# Mutating a minibinder against Rho family GTPase 2

The target is Rho family GTPase 2.

Target sequence: MDSLGSRCKIVVVGDTQCGKTALLHVFAKDCFPESYLPTVFENYTASFEIDKHRIELNMWDTSGSSYYDNVRPLAYTDSDAVLICFDISRPETLDSVIKKWQGETQEFCPQAKVVLVGCKLDMRTDVNTLRELSKQRLIPVTHEQGSAIARQIGAVAYVECTSKVSENSVRDVFHITTLASVRQPNKPQLKRSSSRKGLKRGSQLPLQPLQSRTEQTDQAPAMRKDRAKSCVLM

Starting binder sequence: DEKKKELKEFIKEALELFKKSTSSKNMYEYAEEVLEEKFKEGDYDLVIETLKILIKQLGSSDAEKIKEKLEKFIE

Structure prediction before any mutation:
Amino acid sequence: MDSLGSRCKIVVVGDTQCGKTALLHVFAKDCFPESYLPTVFENYTASFEIDKHRIELNMWDTSGSSYYDNVRPLAYTDSDAVLICFDISRPETLDSVIKKWQGETQEFCPQAKVVLVGCKLDMRTDVNTLRELSKQRLIPVTHEQGSAIARQIGAVAYVECTSKVSENSVRDVFHITTLASVRQPNKPQLKRSSSRKGLKRGSQLPLQPLQSRTEQTDQAPAMRKDRAKSCVLM
Amino acid sequence: DEKKKELKEFIKEALELFKKSTSSKNMYEYAEEVLEEKFKEGDYDLVIETLKILIKQLGSSDAEKIKEKLEKFIE
Repeated sequence: MDSLGSRCKIVVVGDTQCGKTALLHVFAKDCFPESYLPTVFENYTASFEIDKHRIELNMWDTSGSSYYDNVRPLAYTDSDAVLICFDISRPETLDSVIKKWQGETQEFCPQAKVVLVGCKLDMRTDVNTLRELSKQRLIPVTHEQGSAIARQIGAVAYVECTSKVSENSVRDVFHITTLASVRQPNKPQLKRSSSRKGLKRGSQLPLQPLQSRTEQTDQAPAMRKDRAKSCVLM
Repeated sequence: DEKKKELKEFIKEALELFKKSTSSKNMYEYAEEVLEEKFKEGDYDLVIETLKILIKQLGSSDAEKIKEKLEKFIE
């Protein structure tokens, strides 16, 4: 239960020009960038208050270019959450989530919470976008398609935003991400604690069964089951 | 040639500082392997970009010193 000085590192990945840099600029600098230049790797800091606790966010923008595939993994170092971004107006960028970004994230940042972010939501109803996609017999990514992919990759949330039109949608992305990271911290190995929030984990658990003794039961409406320690703080 | 030697010293210095700043041995080993591989291949542009990423993850005063040295080296 760290109330002050909590830190959360978020790394943002996704195909080139899917909206990653604009997302970070709107949130961290309160402005939409007018001329986009390719970003290689940059970080930003901001403070964010949730439930009277102040959390310091360290947020990394990354290049989605394959030229940096061997280098980008270093940006995942000690990250608490990964935002995997795709462009709602370009369905192939959602395909990249499955083909590239899920695997990279699992390999280099397996303990991080993953949030799938559909960027450029305003384009879902843009007439020119609809027309161009229709020529290829495509449509913009639907909410159901994004949500299904988020479940498939094990993301803790699927969120859509439009950095150009709605700052609040951008704040919601970081609010949801930070909250997911704080309510269940990704400690590499910590001890489990007692009553955290009454729900719990169902006991299961890793794919590899060891004697997990951990059956943490229960916990339905009163779920704090426990000897379970499984969880949490300090 | 003297530039190559100086770059090797940057690699050593950055890796030592990164080792202190991160709790992940896997990431330290990955950084070491990437820097060694790209240096051996002569891909010095990627070596420099990798060093920049490592330096951005360092804490306060150590980062400022090596960041200034690297900026001067690049120019």

All structures and binding effects described here come from computation, not from measurement.

## Y30R

Y30R, in the binder's second helix, is predicted to weaken binding. Tyr30 hydrogen-bonds to the backbone of target Asn70 and packs against Asn70, Pro73, Leu74 and Phe108. Arginine keeps the hydrogen bond but loses the packing on Asn70. A flexible, charged chain probably suits this largely nonpolar patch less well than a flat ring.

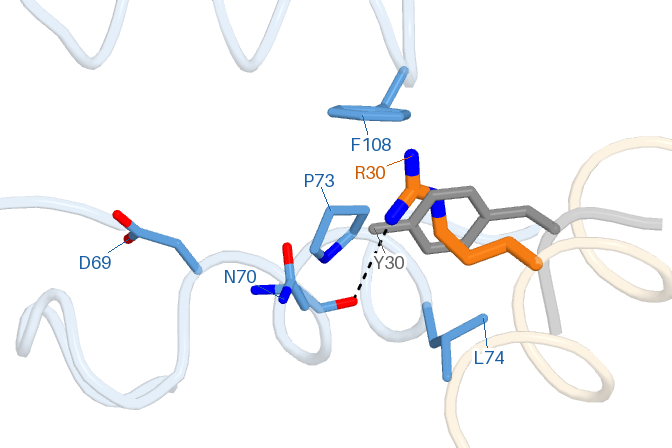
Y30R beside target Asn70, Pro73, Leu74 and Phe108, with the old side chain gray, the new one orange and target residues blue. In every panel, a dashed line is a polar contact in that particular model; a bond that most other predictions lack is treated as absent in the text.

## M27Q

With M27Q in the same helix, the model makes the parent the better binder. Met27 lies against target Leu74, Thr77 and Phe108, whereas glutamine holds on to Thr77 alone. Its polar amide seems a poor substitute for methionine beside leucine and phenylalanine.

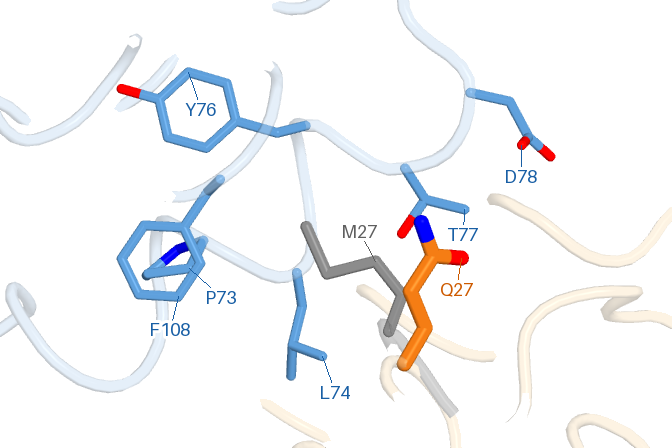
M27Q with target Leu74, Thr77 and Phe108.

## S24Y and Q57M

The S24Y and Q57M design is a weaker predicted binder than the parent. In the binder's loop, Tyr24 reaches target Thr77, where serine had no steady contact. In its third helix, Met57 still packs on target Trp60 and Thr77, but trades glutamine's hydrogen bond to the Leu74 backbone for packing on that residue. The lost bond may matter, though the two mutations cannot be judged separately.

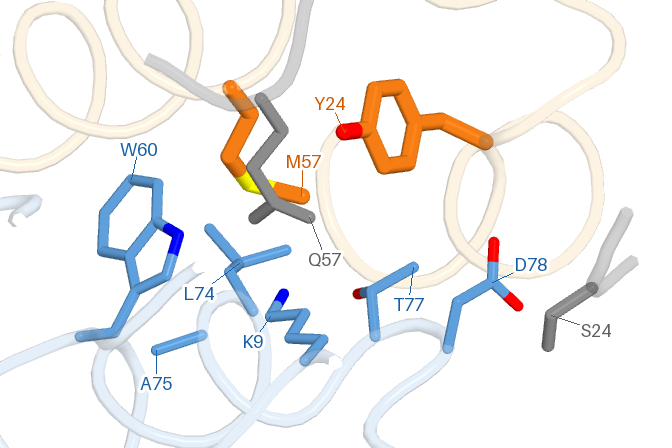
S24Y and Q57M with target Trp60, Leu74 and Thr77.

## L54Y

With L54Y, the modelled binder holds the target far less tightly. Leu54, in the third helix, rests on target Leu74, while tyrosine finds no steady partner on the target. Binder Met27 also loses target Phe108. The larger ring may not fit leucine's space, unsettling the packing nearby.

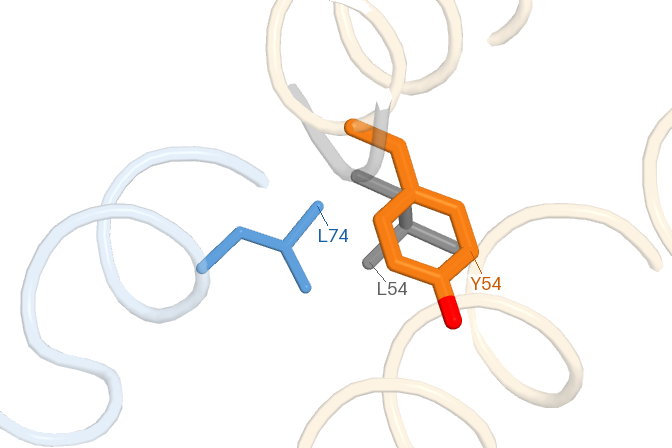
L54Y with target Leu74.

## T22R and L46I

For T22R with L46I, the computed verdict is poorer binding. Binder Thr22 only grazes target Thr77 and Asp78 from its loop, and arginine makes no steady contact. In the third helix, Ile46 keeps leucine's packing on target Tyr67 and Tyr68 and adds Val71. Binder Met27 loses target Phe108, but the contacts do not reveal which mutation is responsible for the decline.

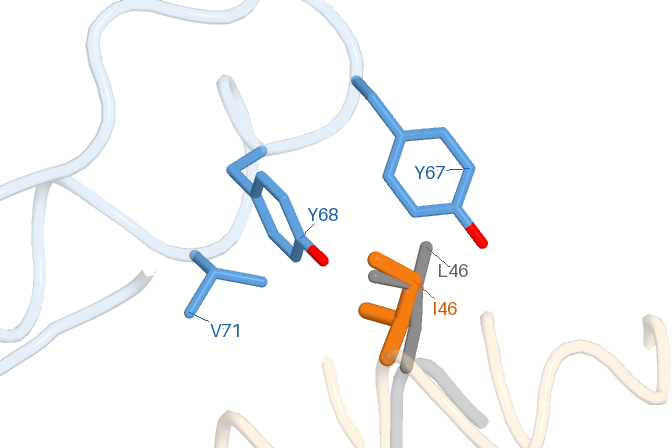
L46I with target Tyr67, Tyr68 and Val71.

## I66M and E71M

I66M and E71M, both in the binder's fourth helix, are predicted to strengthen binding. Position 66 has no steady target contact before or after. Glu71 has none either, but Met71 packs on target Leu37, a natural partner for a nonpolar chain. Binder Glu49 and Lys52 also gain hydrogen bonds, to target Thr39 and the Pro38 backbone respectively.

A closer grip on this target loop is a plausible explanation, although neither mutation is tested alone. This design becomes the parent.

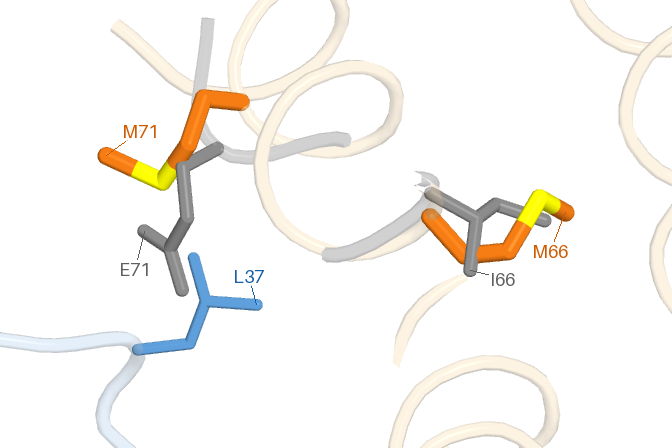
I66M and E71M with target Leu37, the old binder overlaid on the new pose.

## I53F

If I53F goes in, the new parent is expected to be by far the better binder. Ile53, in the third helix, nestles among target Phe41, Trp60, Val71 and Leu74. Phenylalanine gives up Val71 and reaches Ala75, and the hydrogen bonds just gained by binder Glu49 and Lys52 disappear. The ring is suitably hydrophobic, but may be too bulky for the binder to sit as before.

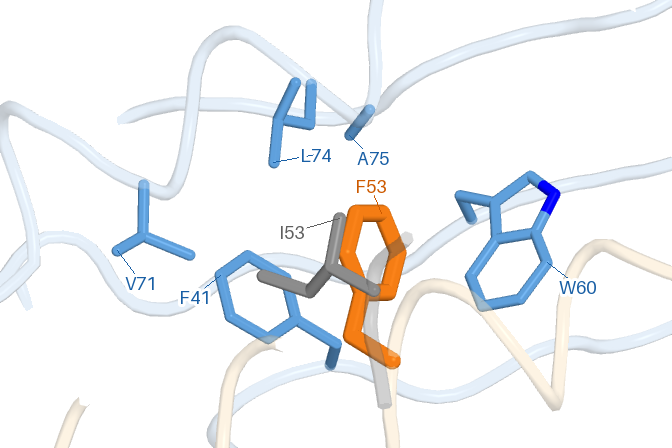
I53F with target Phe41, Trp60, Val71, Leu74 and Ala75.

## K38R and I53A

The K38R and I53A design binds more weakly than the parent in the model. Arg38, in the second helix, packs on target Asn70 just as lysine does. Ala53 retains Phe41 but no longer reaches target Trp60, Val71 or Leu74. An underfilled hydrophobic pocket is the likely cost, though a contribution from K38R cannot be excluded.

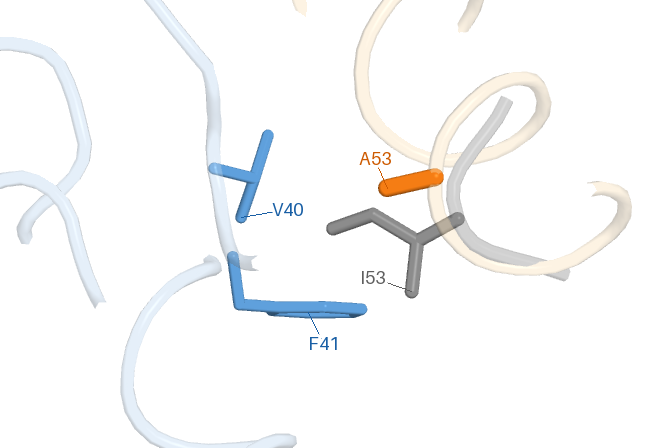
I53A with target Val40 and Phe41, the old binder overlaid on the new pose.

## I53L

With I53L, the binder is predicted to bind less tightly. Leucine keeps all of isoleucine's partners and adds target Ala75, yet binder Glu49 and Lys52 lose their hydrogen bonds to the target loop, as does binder Thr22 to target Asp78. Leucine and isoleucine differ only in branching, so this pocket appears to care about shape as well as size.

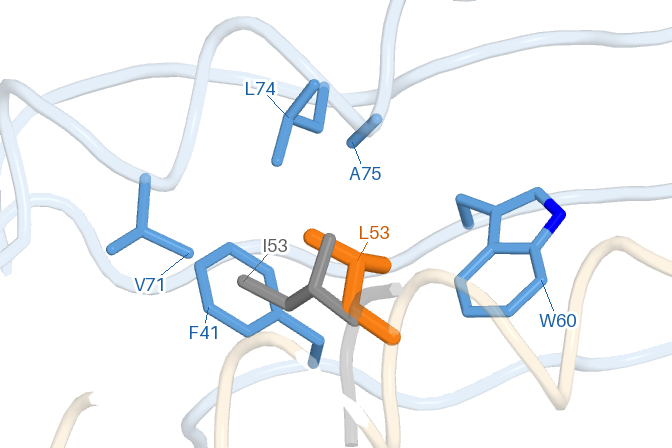
I53L with target Phe41, Trp60, Val71, Leu74 and Ala75.

## Y30F

For Y30F, the prediction is a large loss of binding. Phenylalanine preserves the packing on target Asn70, Pro73, Leu74 and Phe108, but has no hydroxyl to bond with the Asn70 backbone. Binder Glu49 and Lys52 again lose their hydrogen bonds. Alongside Y30R, this suggests that the position needs both a ring and a hydrogen-bond donor.

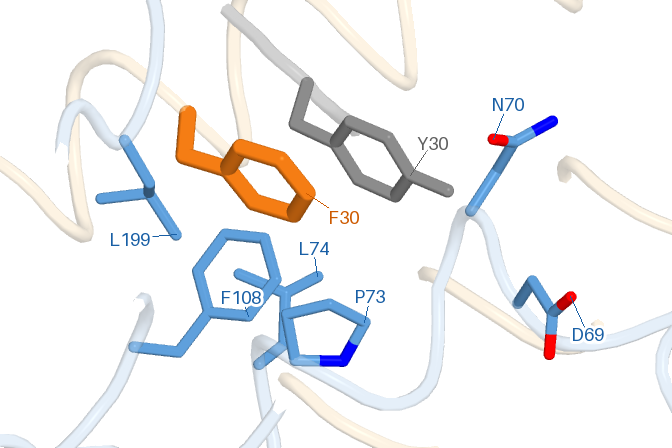
Y30F with target Asn70, Pro73, Leu74 and Phe108.

## T50A

T50A, in the third helix, strengthens predicted binding. Thr50 only brushes target Val71 and Leu74, while alanine settles against Val71. Binder Lys56 gains a hydrogen bond to the target's Phe41 backbone, although binder Ala31 and Lys67 lose packing on target Leu74 and Tyr36 respectively.

Alanine favors helices and brings no hydroxyl to this nonpolar surface, which may let the helix seat more comfortably. The mutation joins I66M and E71M in the parent.

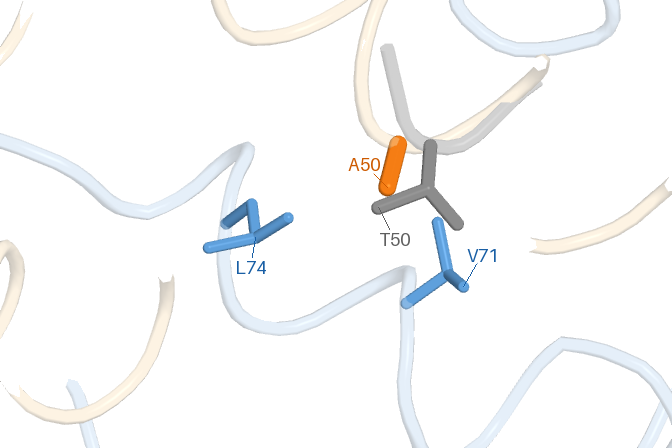
T50A with target Val71 and Leu74.

## Y30L

With Y30L, the parent is expected to remain the better binder. Leucine covers target Pro73, Leu74 and Phe108 but loses both the packing and the hydrogen bond at Asn70. That fits a preference for tyrosine's ring and hydroxyl, although the contacts do not explain why Y30F costs more against its own parent.

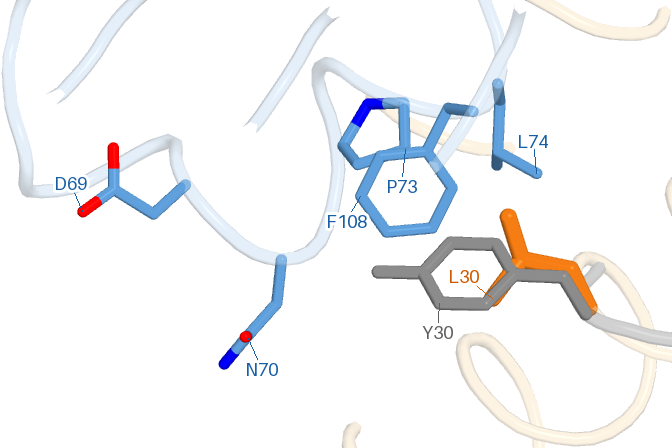
Y30L with target Asn70, Pro73, Leu74 and Phe108.

## K67Q

The K67Q design is about level with the parent in computed binding. Lys67, in the fourth helix, skims target Glu34, Ser35 and Leu37. Glutamine hydrogen-bonds to Ser35 and packs on Leu37, but contacts at this edge may add little, perhaps because water competes for them. The parent keeps its lysine.

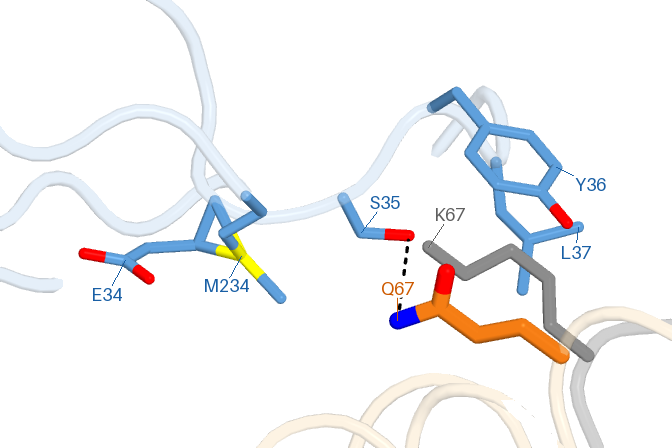
K67Q with target Glu34, Ser35 and Leu37.

## I74M

With I74M, the modelled binder holds on about as tightly as before. Ile74, near the end of the fourth helix, packs on target Leu37, and methionine makes no steady contact. This peripheral packing appears dispensable. The mutation is not kept.

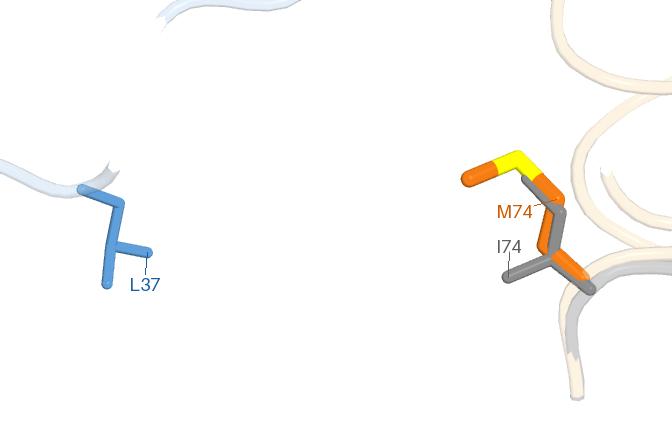
I74M with target Leu37.

## N26D

For N26D, the predicted verdict is essentially no change. Neither asparagine nor aspartate at this spot in the second helix touches the target steadily, so the added charge has no lasting partner there. The parent stays as it is.

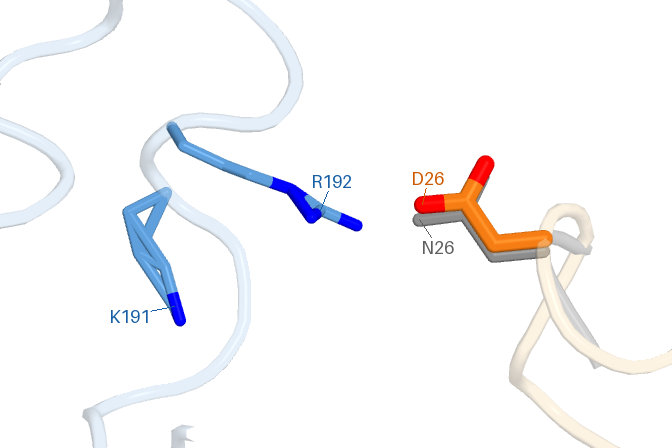
N26D with target Lys191 and Arg192.

## E64R and K67M

E64R and K67M, in the fourth helix, leave predicted binding about where it is. Position 64 makes no steady target contact with either charge. Met67 packs on target Leu37, while binder Ser23 loses its hydrogen bond to target Asp78. As with K67Q, firmer contact from position 67 comes with no clear gain, and the pair is not kept.

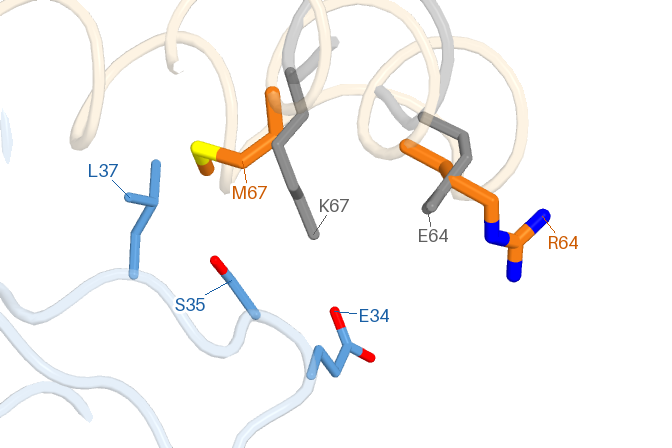
E64R and K67M with target Glu34, Ser35 and Leu37.

## The best design

The best design carries T50A, I66M and E71M. It is predicted to bind better than the starting binder, and its interface is modelled with confidence.

Final binder sequence: DEKKKELKEFIKEALELFKKSTSSKNMYEYAEEVLEEKFKEGDYDLVIEALKILIKQLGSSDAEKMKEKLMKFIE

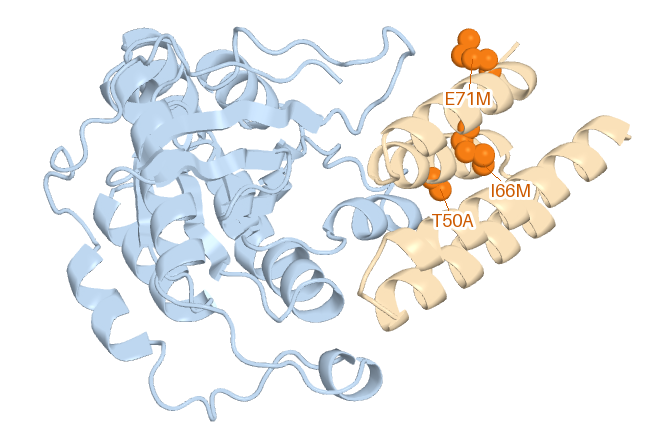
The final complex, with the target pale blue, the binder pale orange and side chains that differ from the start shown as orange spheres.

## What this target wants from a binder

The predictions favor closely fitted nonpolar side chains on the target surface formed by Phe41, Trp60, Val71, Leu74 and Phe108. On the binder, that means isoleucine at 53, leucine at 54, methionine at 27 and a small alanine at 50. Position 30 does best with tyrosine, which offers both ring packing and a hydrogen bond to the target's Asn70 backbone.

Around this core, the best model has binder Leu46 against target Tyr67 and Tyr68, and binder Gln57 bonded to the Leu74 backbone. Binder Glu49, Lys52 and Lys56 make polar contacts along the target from Pro38 to Asn43, including a salt bridge from Lys56 to Glu42. Binder Thr22 and Ser23 bond to target Asp78. Methionines at binder positions 66 and 71 are favored as a pair, with Met71 on target Leu37, while positions 26, 64, 67 and 74 seem tolerant of the changes tried.

The predictions argue against aromatic bulk at 53 or 54, glutamine at 27, and giving up either the ring or the hydroxyl at 30. Even swapping isoleucine for leucine at 53 is disfavored, so in this core a good fit appears to count for more than extra contacts.